# A nanobody against a bacterial cytochrome c domain-containing protein

Target: MATAWKVGSDIDAWCTRCKMSLGHTILAMVGGRPVRVRCNTCHGEHNYRGPAGADPRKGSWEPREVRERREAKPSVTSWEALLAGKDLSRARKYSAKETYAAEEVIQHPSFGIGLVQEVRGDKIQVAFKADVKTLVHGK

Starting nanobody (both chains numbered sequentially): QVQLAESGGGLVQPGGSLRLSCSASGGFSSILLVGWYRQAPGKQRELVASIGGLGGGVTNYADSVKGRFTISRDNVEKRVYLEMNNLKPEDTAVYYCNALTFFGIYWGQGTQVTVSS

Backbone model:
């Protein structure tokens, strides 16, 4: 970003309450760097911590060599990739009374926006930003 | 509440360029994914390009625009841009900005792009 940061500016940061990289508002600066931020999703205030690419679990050693992947990439990136090609104009609010199919986008009041990955009888597996949840449907 | 406004549409000759801009009020920092969609007359709305996070992580492009269109995000000016180069008549459509947040999905009102000799 070419424009100077200041209090009130937006910045990507690790949210310690949401445990994922989210947009934050800068609350305080020291020496040209942000030091306090507020999460724009949960509204929690905390110290600035860089986005997930800076390893949000500092001091955490990955016990095995995982060339394939160790969640160094947060689920946020994976969830965004899942939704990037979906038709968001057809998203519906979640209701246990509605019937859903794989690849549908839903809005859940508690878990946010999710993608239905699988239907198993009266249950659906839904990928939300933080994790995958099993929900009832078709009741 | 995120409110989105598009600008930069217009009439352009084939081979020309346009830059679309999407501005957000009321919640730019809560936006997790921004997309540009388009809808040509008689066709369904289609995703053209998307960009994630304030850091601009994941980008995605429709095959028909790869190499010609570039999406970018300016977090200080709170705008998302779609640079459209080498425009073709088939790019003629209403272009919509879309924002995905944790709890909601928001759309702009659209801007017309017409590519015509």
């Amino acid at each position: 970003m070419a424009t100077a940061w200041k209090v009130g500016s937006d910045i990507d940061a690790w949210c310690t309450r949401c445990k994922m990289s989210l947009g934050h508002t800068i609350l305080a600066m020291v020496g040209g760097r942000p030091v306090r931020v507020r999460c724009n999703t949960c509204h929690g205030e905390h110290n600035y911590r860089g986005p997930a690419g800076a390893d949000p679990r500092k001091g955490s050693w990955e016990p095995r060599e995982v060339r394939e992947r160790r969640e160094a990439k947060p689920s946020v990136t994976s969830w965004e990739a899942l939704l990037a090609g979906k038709d968001l104009s057809r998203a519906r609010k979640y209701s246990a009374k509605e019937t859903y199919a794989a690849e549908e986008v839903i809005q859940h009041p508690s878990f946010g926006i999710g993608l239905v990955q699988e239907v198993r009888g009266d249950k659906i597996q839904v990928a939300f930003k933080a994790d995958v949840k099993t929900l009832v449907h078709g009741k | 509440q995120v409110q989105l406004a598009e600008s930069g549409g217009g009439l352009v000759q084939p081979g020309g360029s346009l830059r679309l801009s999407c501005s957000a009020s009321g919640g730019f920092s809560s936006i997790l994914l921004v997309g540009w969609y388009r809808q040509a007359p008689g066709k369904q709305r289609e995703l053209v390009a998307s960009i994630g996070g304030l850091g601009g992580g994941v980008t995605n492009y429709a095959d028909s625009v790869k190499g010609r269109f570039t999406i970018s995000r300016d977090n200080v000016e709170k705008r998302v841009y779609l640079e459209m180069n080498n425009l073709k008549p088939e790019d003629t459509a209403v272009y919509y900005c879309n924002a995905l947040t944790f709890f909601g999905i928001y759309w702009g009102q659209g801007t017309q792009v017409t590519v015509s000799s």

All structures and binding outcomes here were predicted by computer, and none was measured.

## CDR1 and CDR2 beside the target's W79–A84 helix

The first design combined L32Y in CDR1 with G53R in CDR2, and was expected to enhance affinity greatly. The binder's L32 had rested against target W79 and K129. Tyrosine kept both and reached target G23, hydrogen bonding to its backbone. Where G53 had only grazed target E80, arginine made a backbone hydrogen bond to it and a salt bridge with target D10, which lost its pairing with binder K78. Either replacement could have supplied the gain. Both were kept, and this design became the reference, the best so far and the basis for further changes.

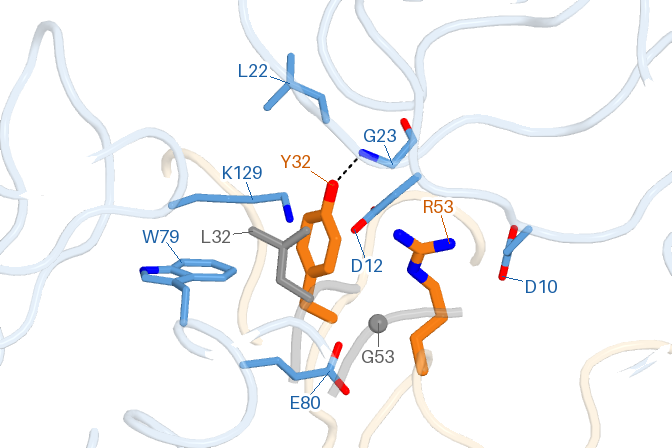
L32Y and G53R near target D10, G23, W79, E80 and K129, with old side chains in gray, new ones in orange and target residues in blue. Only one of the repeated predictions is pictured each time, with dashes for its possible hydrogen bonds; the text follows the consensus of the predictions, so the two can differ.

L33G, in CDR1, was expected to reduce affinity sharply. Leucine had lain against L83 and A84 of the target helix, whereas glycine made no lasting contact, and the binder's R53 also lost its salt bridge. Removing the side chain probably left this nonpolar patch uncovered and loosened the loop.

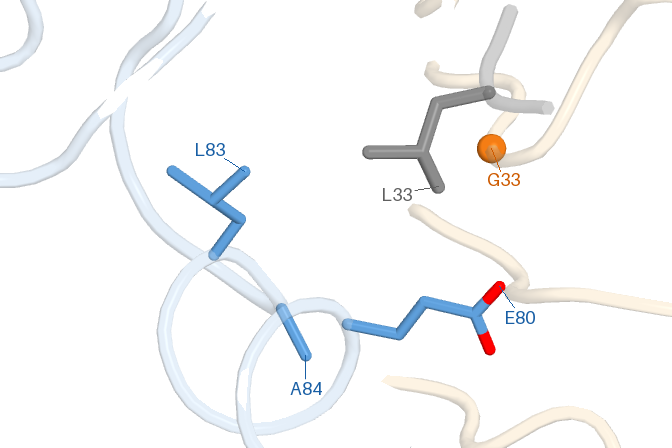
L33G beside target E80, L83 and A84.

A large loss of affinity was also expected for L33P. No reliable arrangement of the complex emerged, so there were no new contacts to compare. Proline restricts the backbone and lacks an amide hydrogen, which may have distorted the end of CDR1. The reference kept L33.

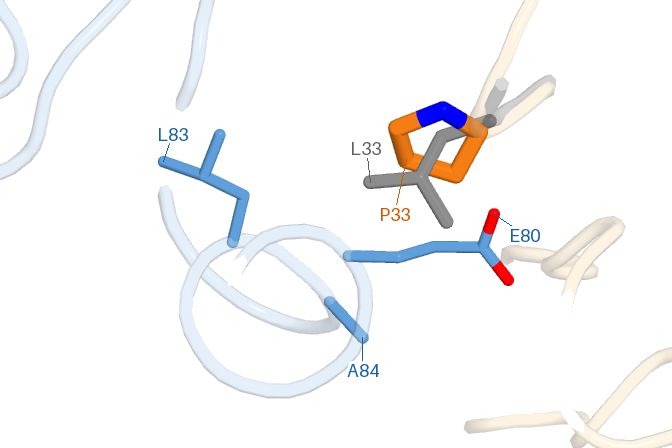
L33P, overlaid on the reference complex, beside target E80, L83 and A84.

## CDR3 and CDR1 around the target's Q107–I113 strands

The CDR3 replacement G104N was expected to enhance affinity. Glycine had only brushed target Q107 and I113, while asparagine hydrogen bonded to Q107, and the binder's W107 gained contact with target L88. An amide can both donate and accept hydrogen bonds, making it a plausible partner for glutamine. This design became the reference.

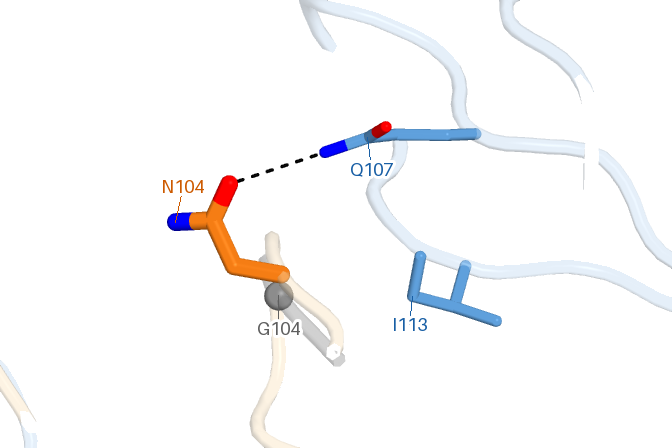
G104N with target Q107 and I113.

Together, S30I and L33W in CDR1 were expected to reduce affinity substantially. Isoleucine settled against target N40, which serine had hardly reached. Tryptophan kept target A84 but exchanged L83 for L88, and the framework residue Y37 lost its hydrogen bond to the backbone of target K86. The large ring may have crowded the helix, although S30I could have shared the blame. Neither was kept.

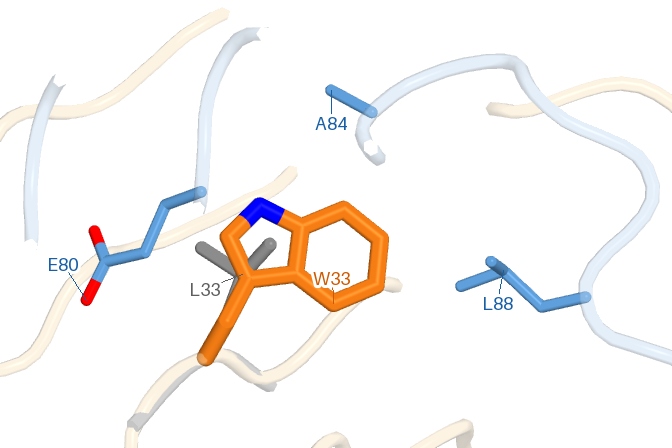
L33W near target E80, A84 and L88, with the previous binder overlaid on the new complex.

With F103Y in CDR3, expected affinity was essentially unchanged. Tyrosine, like phenylalanine, lay against target S110 and G112 and made a backbone hydrogen bond to target Q107. The added hydroxyl found no evident partner, and a new hydrogen bond from binder S30 to the backbone of target N40 brought no clear benefit. The reference stood.

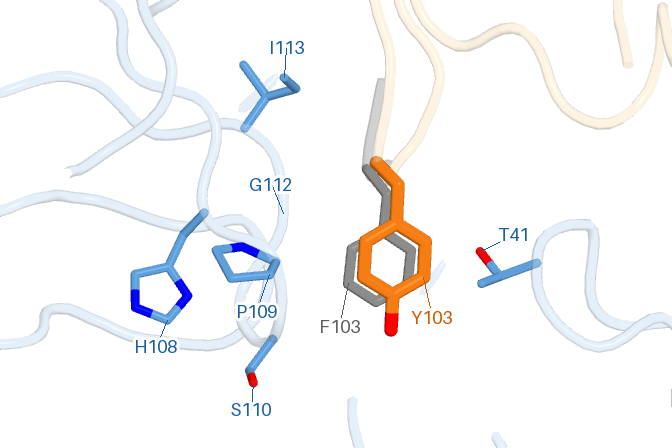
F103Y near target H108, P109, S110 and G112.

The next design paired N104M with I105F in CDR3 and was expected to reduce affinity greatly. Methionine could not reproduce the asparagine's hydrogen bond to target Q107. Binder I105 had sat against target L88 and I113, and phenylalanine kept I113 but touched A91 instead of L88. A lost polar partner and an ill-fitting ring were both plausible causes, and the pair was dropped.

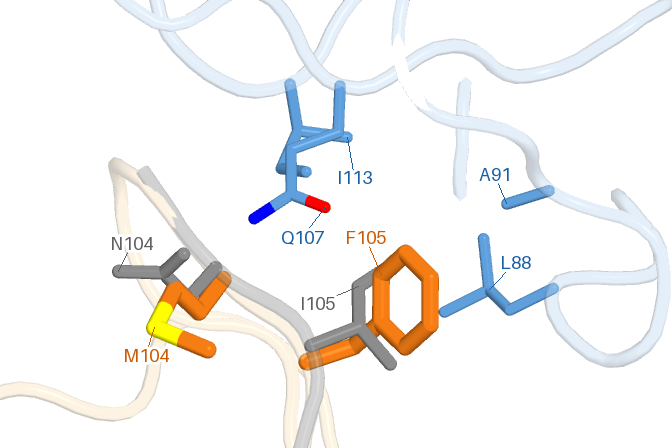
N104M and I105F among target L88, A91, Q107 and I113.

Lower affinity was expected when Y32S in CDR1 accompanied F102D in CDR3. Serine retained only target W79, giving up the tyrosine's contacts with G23, E80 and K129. Aspartate left the target's M20, L22, F111 and G112, against which phenylalanine had rested, but preserved the backbone hydrogen bond with target I113 and formed a salt bridge with target K129. That charge pair apparently could not offset the combined changes, and neither replacement was kept.

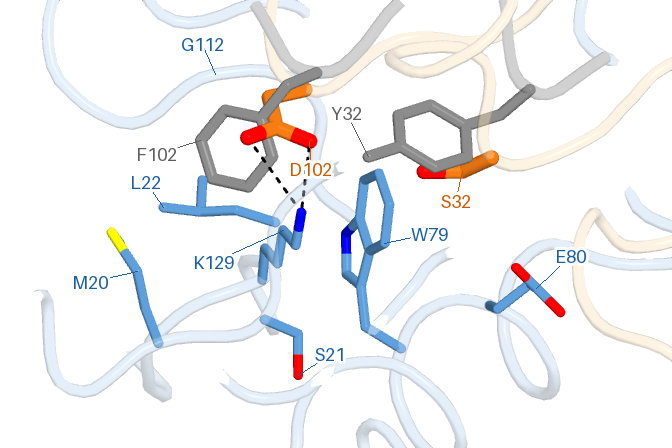
Y32S and F102D near target M20, L22, W79, E80 and K129.

F28Y in CDR1 together with F102R in CDR3 was expected to enhance affinity. Neither residue at binder position 28 held a stable contact. Arginine at 102 kept the backbone bond with target I113 and the contact with K129, but shed the phenylalanine's other contacts. The binder sat differently, bringing its L33 against target E80, L100 against target L88 and F103 against target F111, while its Y32 left target G23. The contacts did not clearly explain the gain or assign it to one replacement. Both entered the new reference.

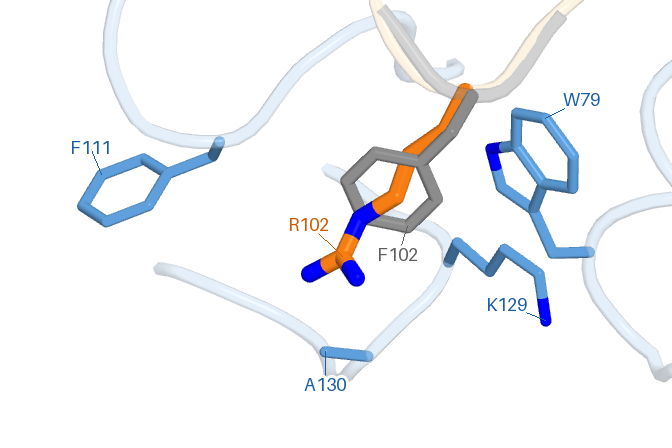
F102R near target W79, F111, K129 and A130, with the previous binder overlaid on the new complex.

## The target's W79, L83, L88 and I113 patch and its edges

Combining R53E in CDR2 with I105R in CDR3 was expected to reduce affinity severely, and the complex could not be modelled with confidence. In the reference, binder R53 touched target L22 and made a backbone hydrogen bond to E80, while binder I105 covered target L88 and I113. Glutamate may have been repelled by the nearby acidic residues, and arginine may have forced a charge onto a nonpolar surface. Both explanations remained conjecture, and the pair was discarded.

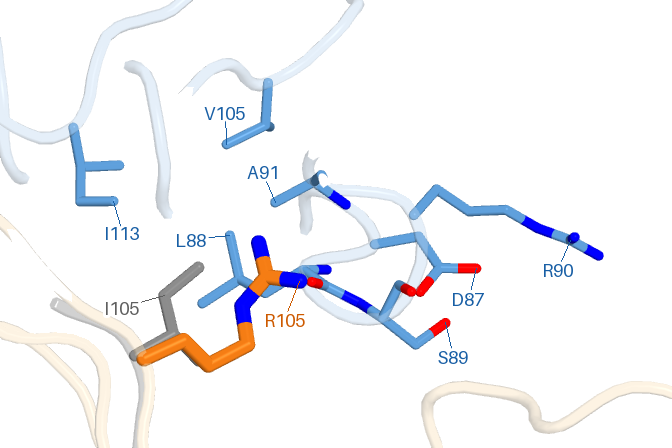
I105R, overlaid on the reference complex, near target L88, R90, A91 and I113.

A steep fall in affinity was expected from L100I and F103I, both in CDR3. Binder L100 had spanned target W79, L83, L88 and I113, but isoleucine reached only W79. At 103, isoleucine kept the backbone bond to target Q107 and the contact with G112 but lost F111. Isoleucine branches closer to the backbone than leucine, so shape may have mattered at 100 even with size unchanged, though F103I could also have contributed. The reference stayed.

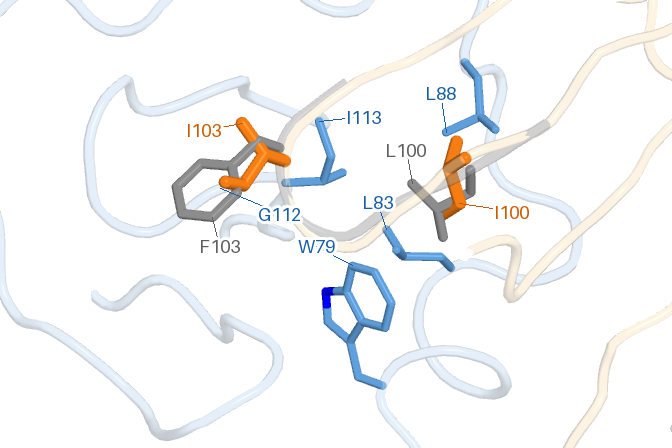
L100I and F103I near target W79, L83, L88, G112 and I113, with the previous binder overlaid on the new complex.

L100F alone was likewise expected to reduce affinity greatly. The ring still met target W79, L83 and L88 but missed I113, and the binder moved so that its L33 lost target E80 and L83. This suggested that the patch needed leucine's particular shape, and that a larger hydrophobic group was no substitute. L100 was retained.

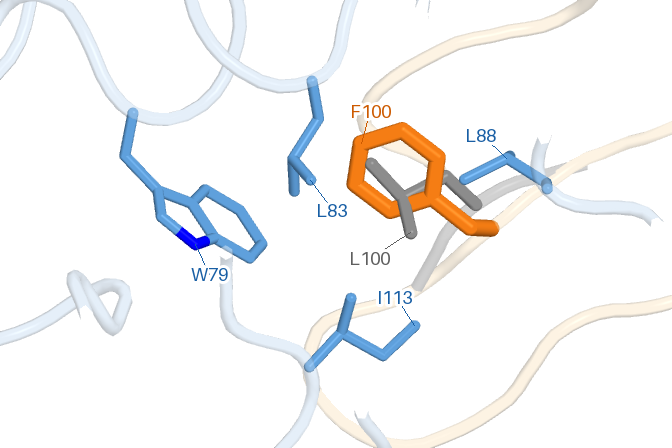
L100F among target W79, L83, L88 and I113, with the previous binder overlaid on the new complex.

V34M in CDR1, combined with the reversion R102F, was expected to leave affinity about the same. Binder position 34 had no persistent contact in either form. Phenylalanine regained target M20, L22, F111 and G112 and kept the backbone bond with I113, while the repositioned binder lost the backbone bonds from its R53 and L54 to target E80. Position 102 therefore seemed to accept either side chain, which cautioned against crediting arginine alone for the earlier gain. The reference was unchanged.

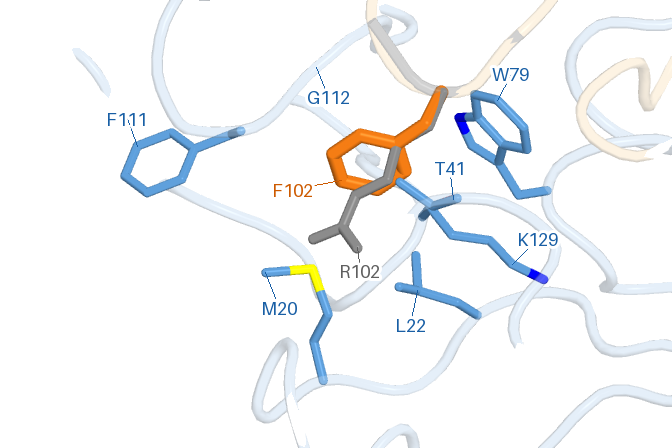
R102F near target M20, L22, F111, G112 and K129, with the previous binder overlaid on the new complex.

No appreciable change in affinity was expected for V34M with F103Y either. Methionine again stayed clear of the target, and tyrosine reproduced the phenylalanine's contacts with target F111 and G112 and its backbone bond to Q107. The two rings again appeared interchangeable, and neither replacement was adopted.

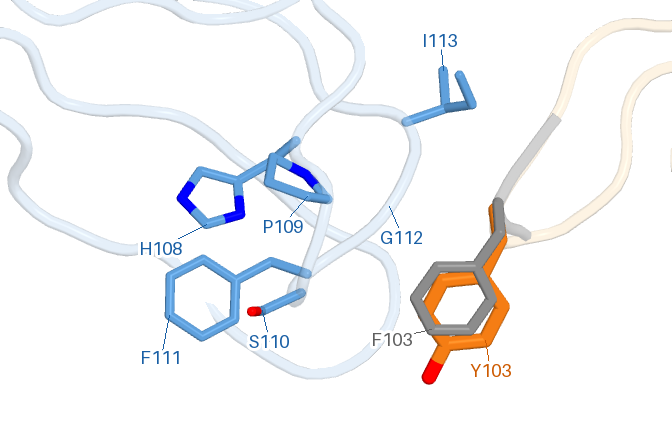
F103Y beside target S110, F111, G112 and I113.

## CDR2 and the neighboring end of CDR1

The design carrying L33V in CDR1 and G55A in CDR2 was expected to match the reference in affinity. Valine kept target A84 but not the leucine's E80 and L83, and alanine lost the glycine's faint contact with target G23. As the binder resettled, its S50 hydrogen bonded to the backbone of target A84, perhaps compensating. A smaller aliphatic residue thus seemed tolerable at 33, at least in this pairing, but the pair was not carried forward.

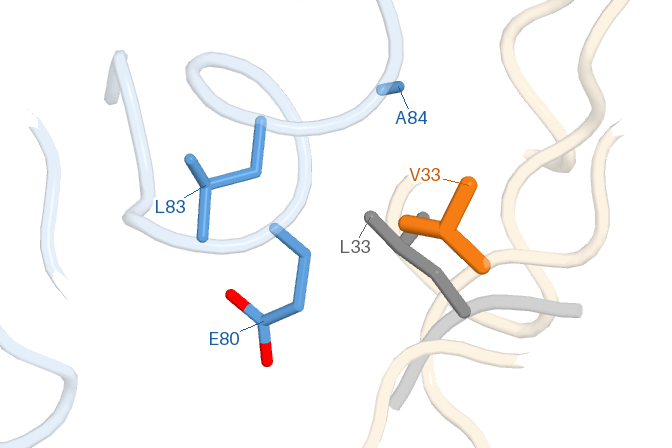
L33V beside target E80, L83 and A84.

For G56P in CDR2, expected affinity hardly moved. Glycine had only skimmed target G23 and N40, and proline made no sustained contact. The binder adjusted, losing the contacts of its L33 with target E80 and L83 and the backbone bond from its R53 to E80. This peripheral position apparently tolerated a rigid residue, though the contacts did not show why those losses cost so little. G56 remained.

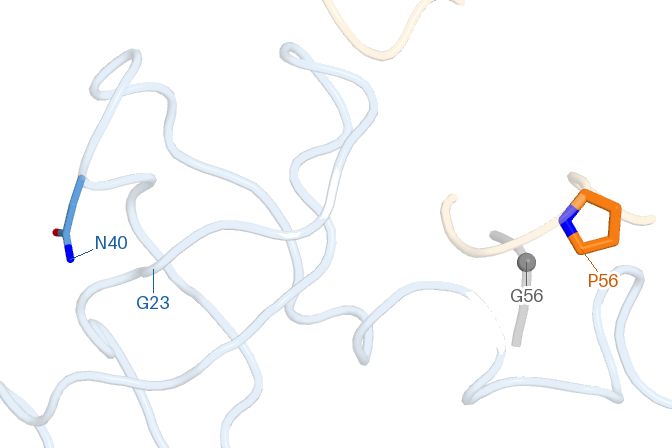
G56P near target G23 and N40.

Reverting CDR2 with R53G, alongside T101G in CDR3, was expected to reduce affinity. Glycine at 53 lost the arginine's contact with target L22 and its backbone bond to E80. Position 101 was only marginally near target W79 and I113, before and after. The result was consistent with a useful role for R53, but added flexibility in CDR3 could also have been responsible. Neither replacement was kept.

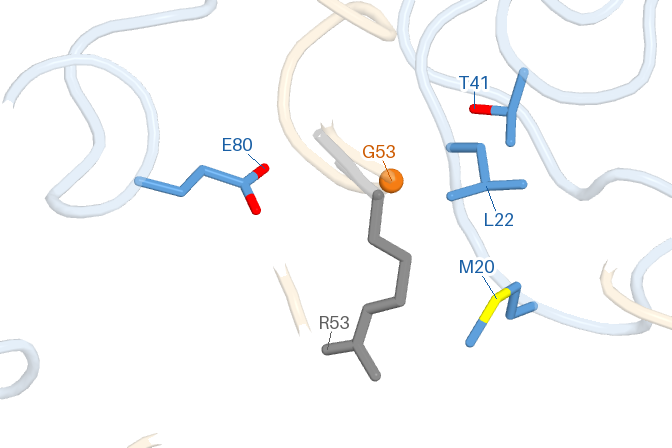
R53G near target M20, L22, T41 and E80.

G55L in CDR2 was expected neither to enhance nor to reduce affinity noticeably. Glycine had been just within reach of target G23, and leucine found no stable partner. The binder shifted and lost the backbone bonds from its R53 and L54 to target E80, again suggesting that these were dispensable. The reference was retained.

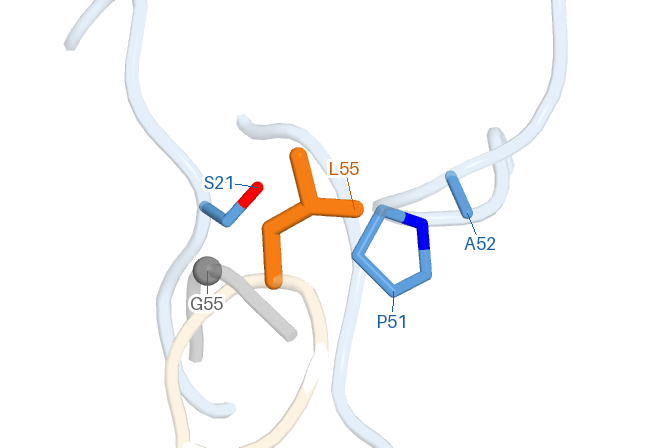
G55L near target S21, P51 and A52, with the previous binder overlaid on the new complex.

## The interface as a whole

The best design overall carried F28Y, L32Y, G53R, F102R and G104N. Its interface was modelled with confidence, and it was expected to enhance affinity greatly relative to the starting nanobody.

Final sequence: QVQLAESGGGLVQPGGSLRLSCSASGGYSSIYLVGWYRQAPGKQRELVASIGRLGGGVTNYADSVKGRFTISRDNVEKRVYLEMNNLKPEDTAVYYCNALTRFNIYWGQGTQVTVSS

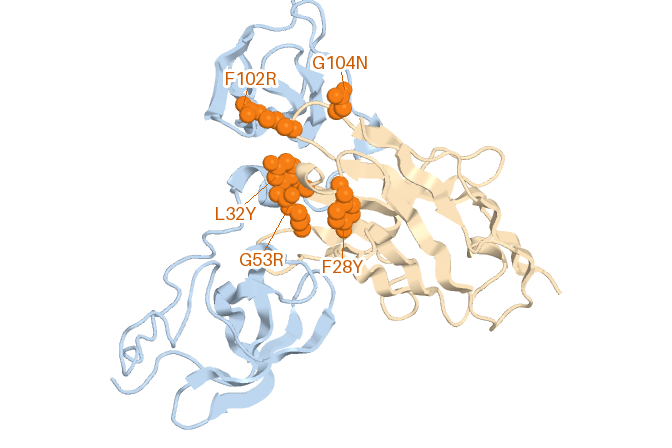
The final complex, with the target in pale blue, the binder in pale orange and side chains that differ from the start as orange spheres.

The predictions favored closely fitting aliphatic side chains over the target's W79, L83, A84, L88 and I113. That meant leucine at binder position 100, leucine or possibly valine at 33, and isoleucine at 105, although 105 was never changed alone. Unaltered framework residues, including binder Y37, L47 and W107, extended the interface along target G85–S89.

Beside the target's Q107–I113 strands, the predictions favored a CDR3 with backbone hydrogen bonds from positions 102 and 103, arginine or phenylalanine at 102, an aromatic ring at 103, and asparagine at 104 to pair with target Q107. They also favored binder Y32 against target W79 and K129, together with binder R53 near target L22 and E80, though the separate contributions were unresolved. Binder Y28 accompanied a gain without any lasting contact, while positions 34, 55 and 56 tolerated the replacements tried without benefit.

The clearest things to avoid were glycine or proline at binder position 33 and phenylalanine at 100. On the less certain evidence of paired replacements, the predictions also argued against tryptophan at 33, isoleucine at 100 or 103, methionine at 104, a ring or a charge at 105, serine at 32, and acidic residues at 53 or 102.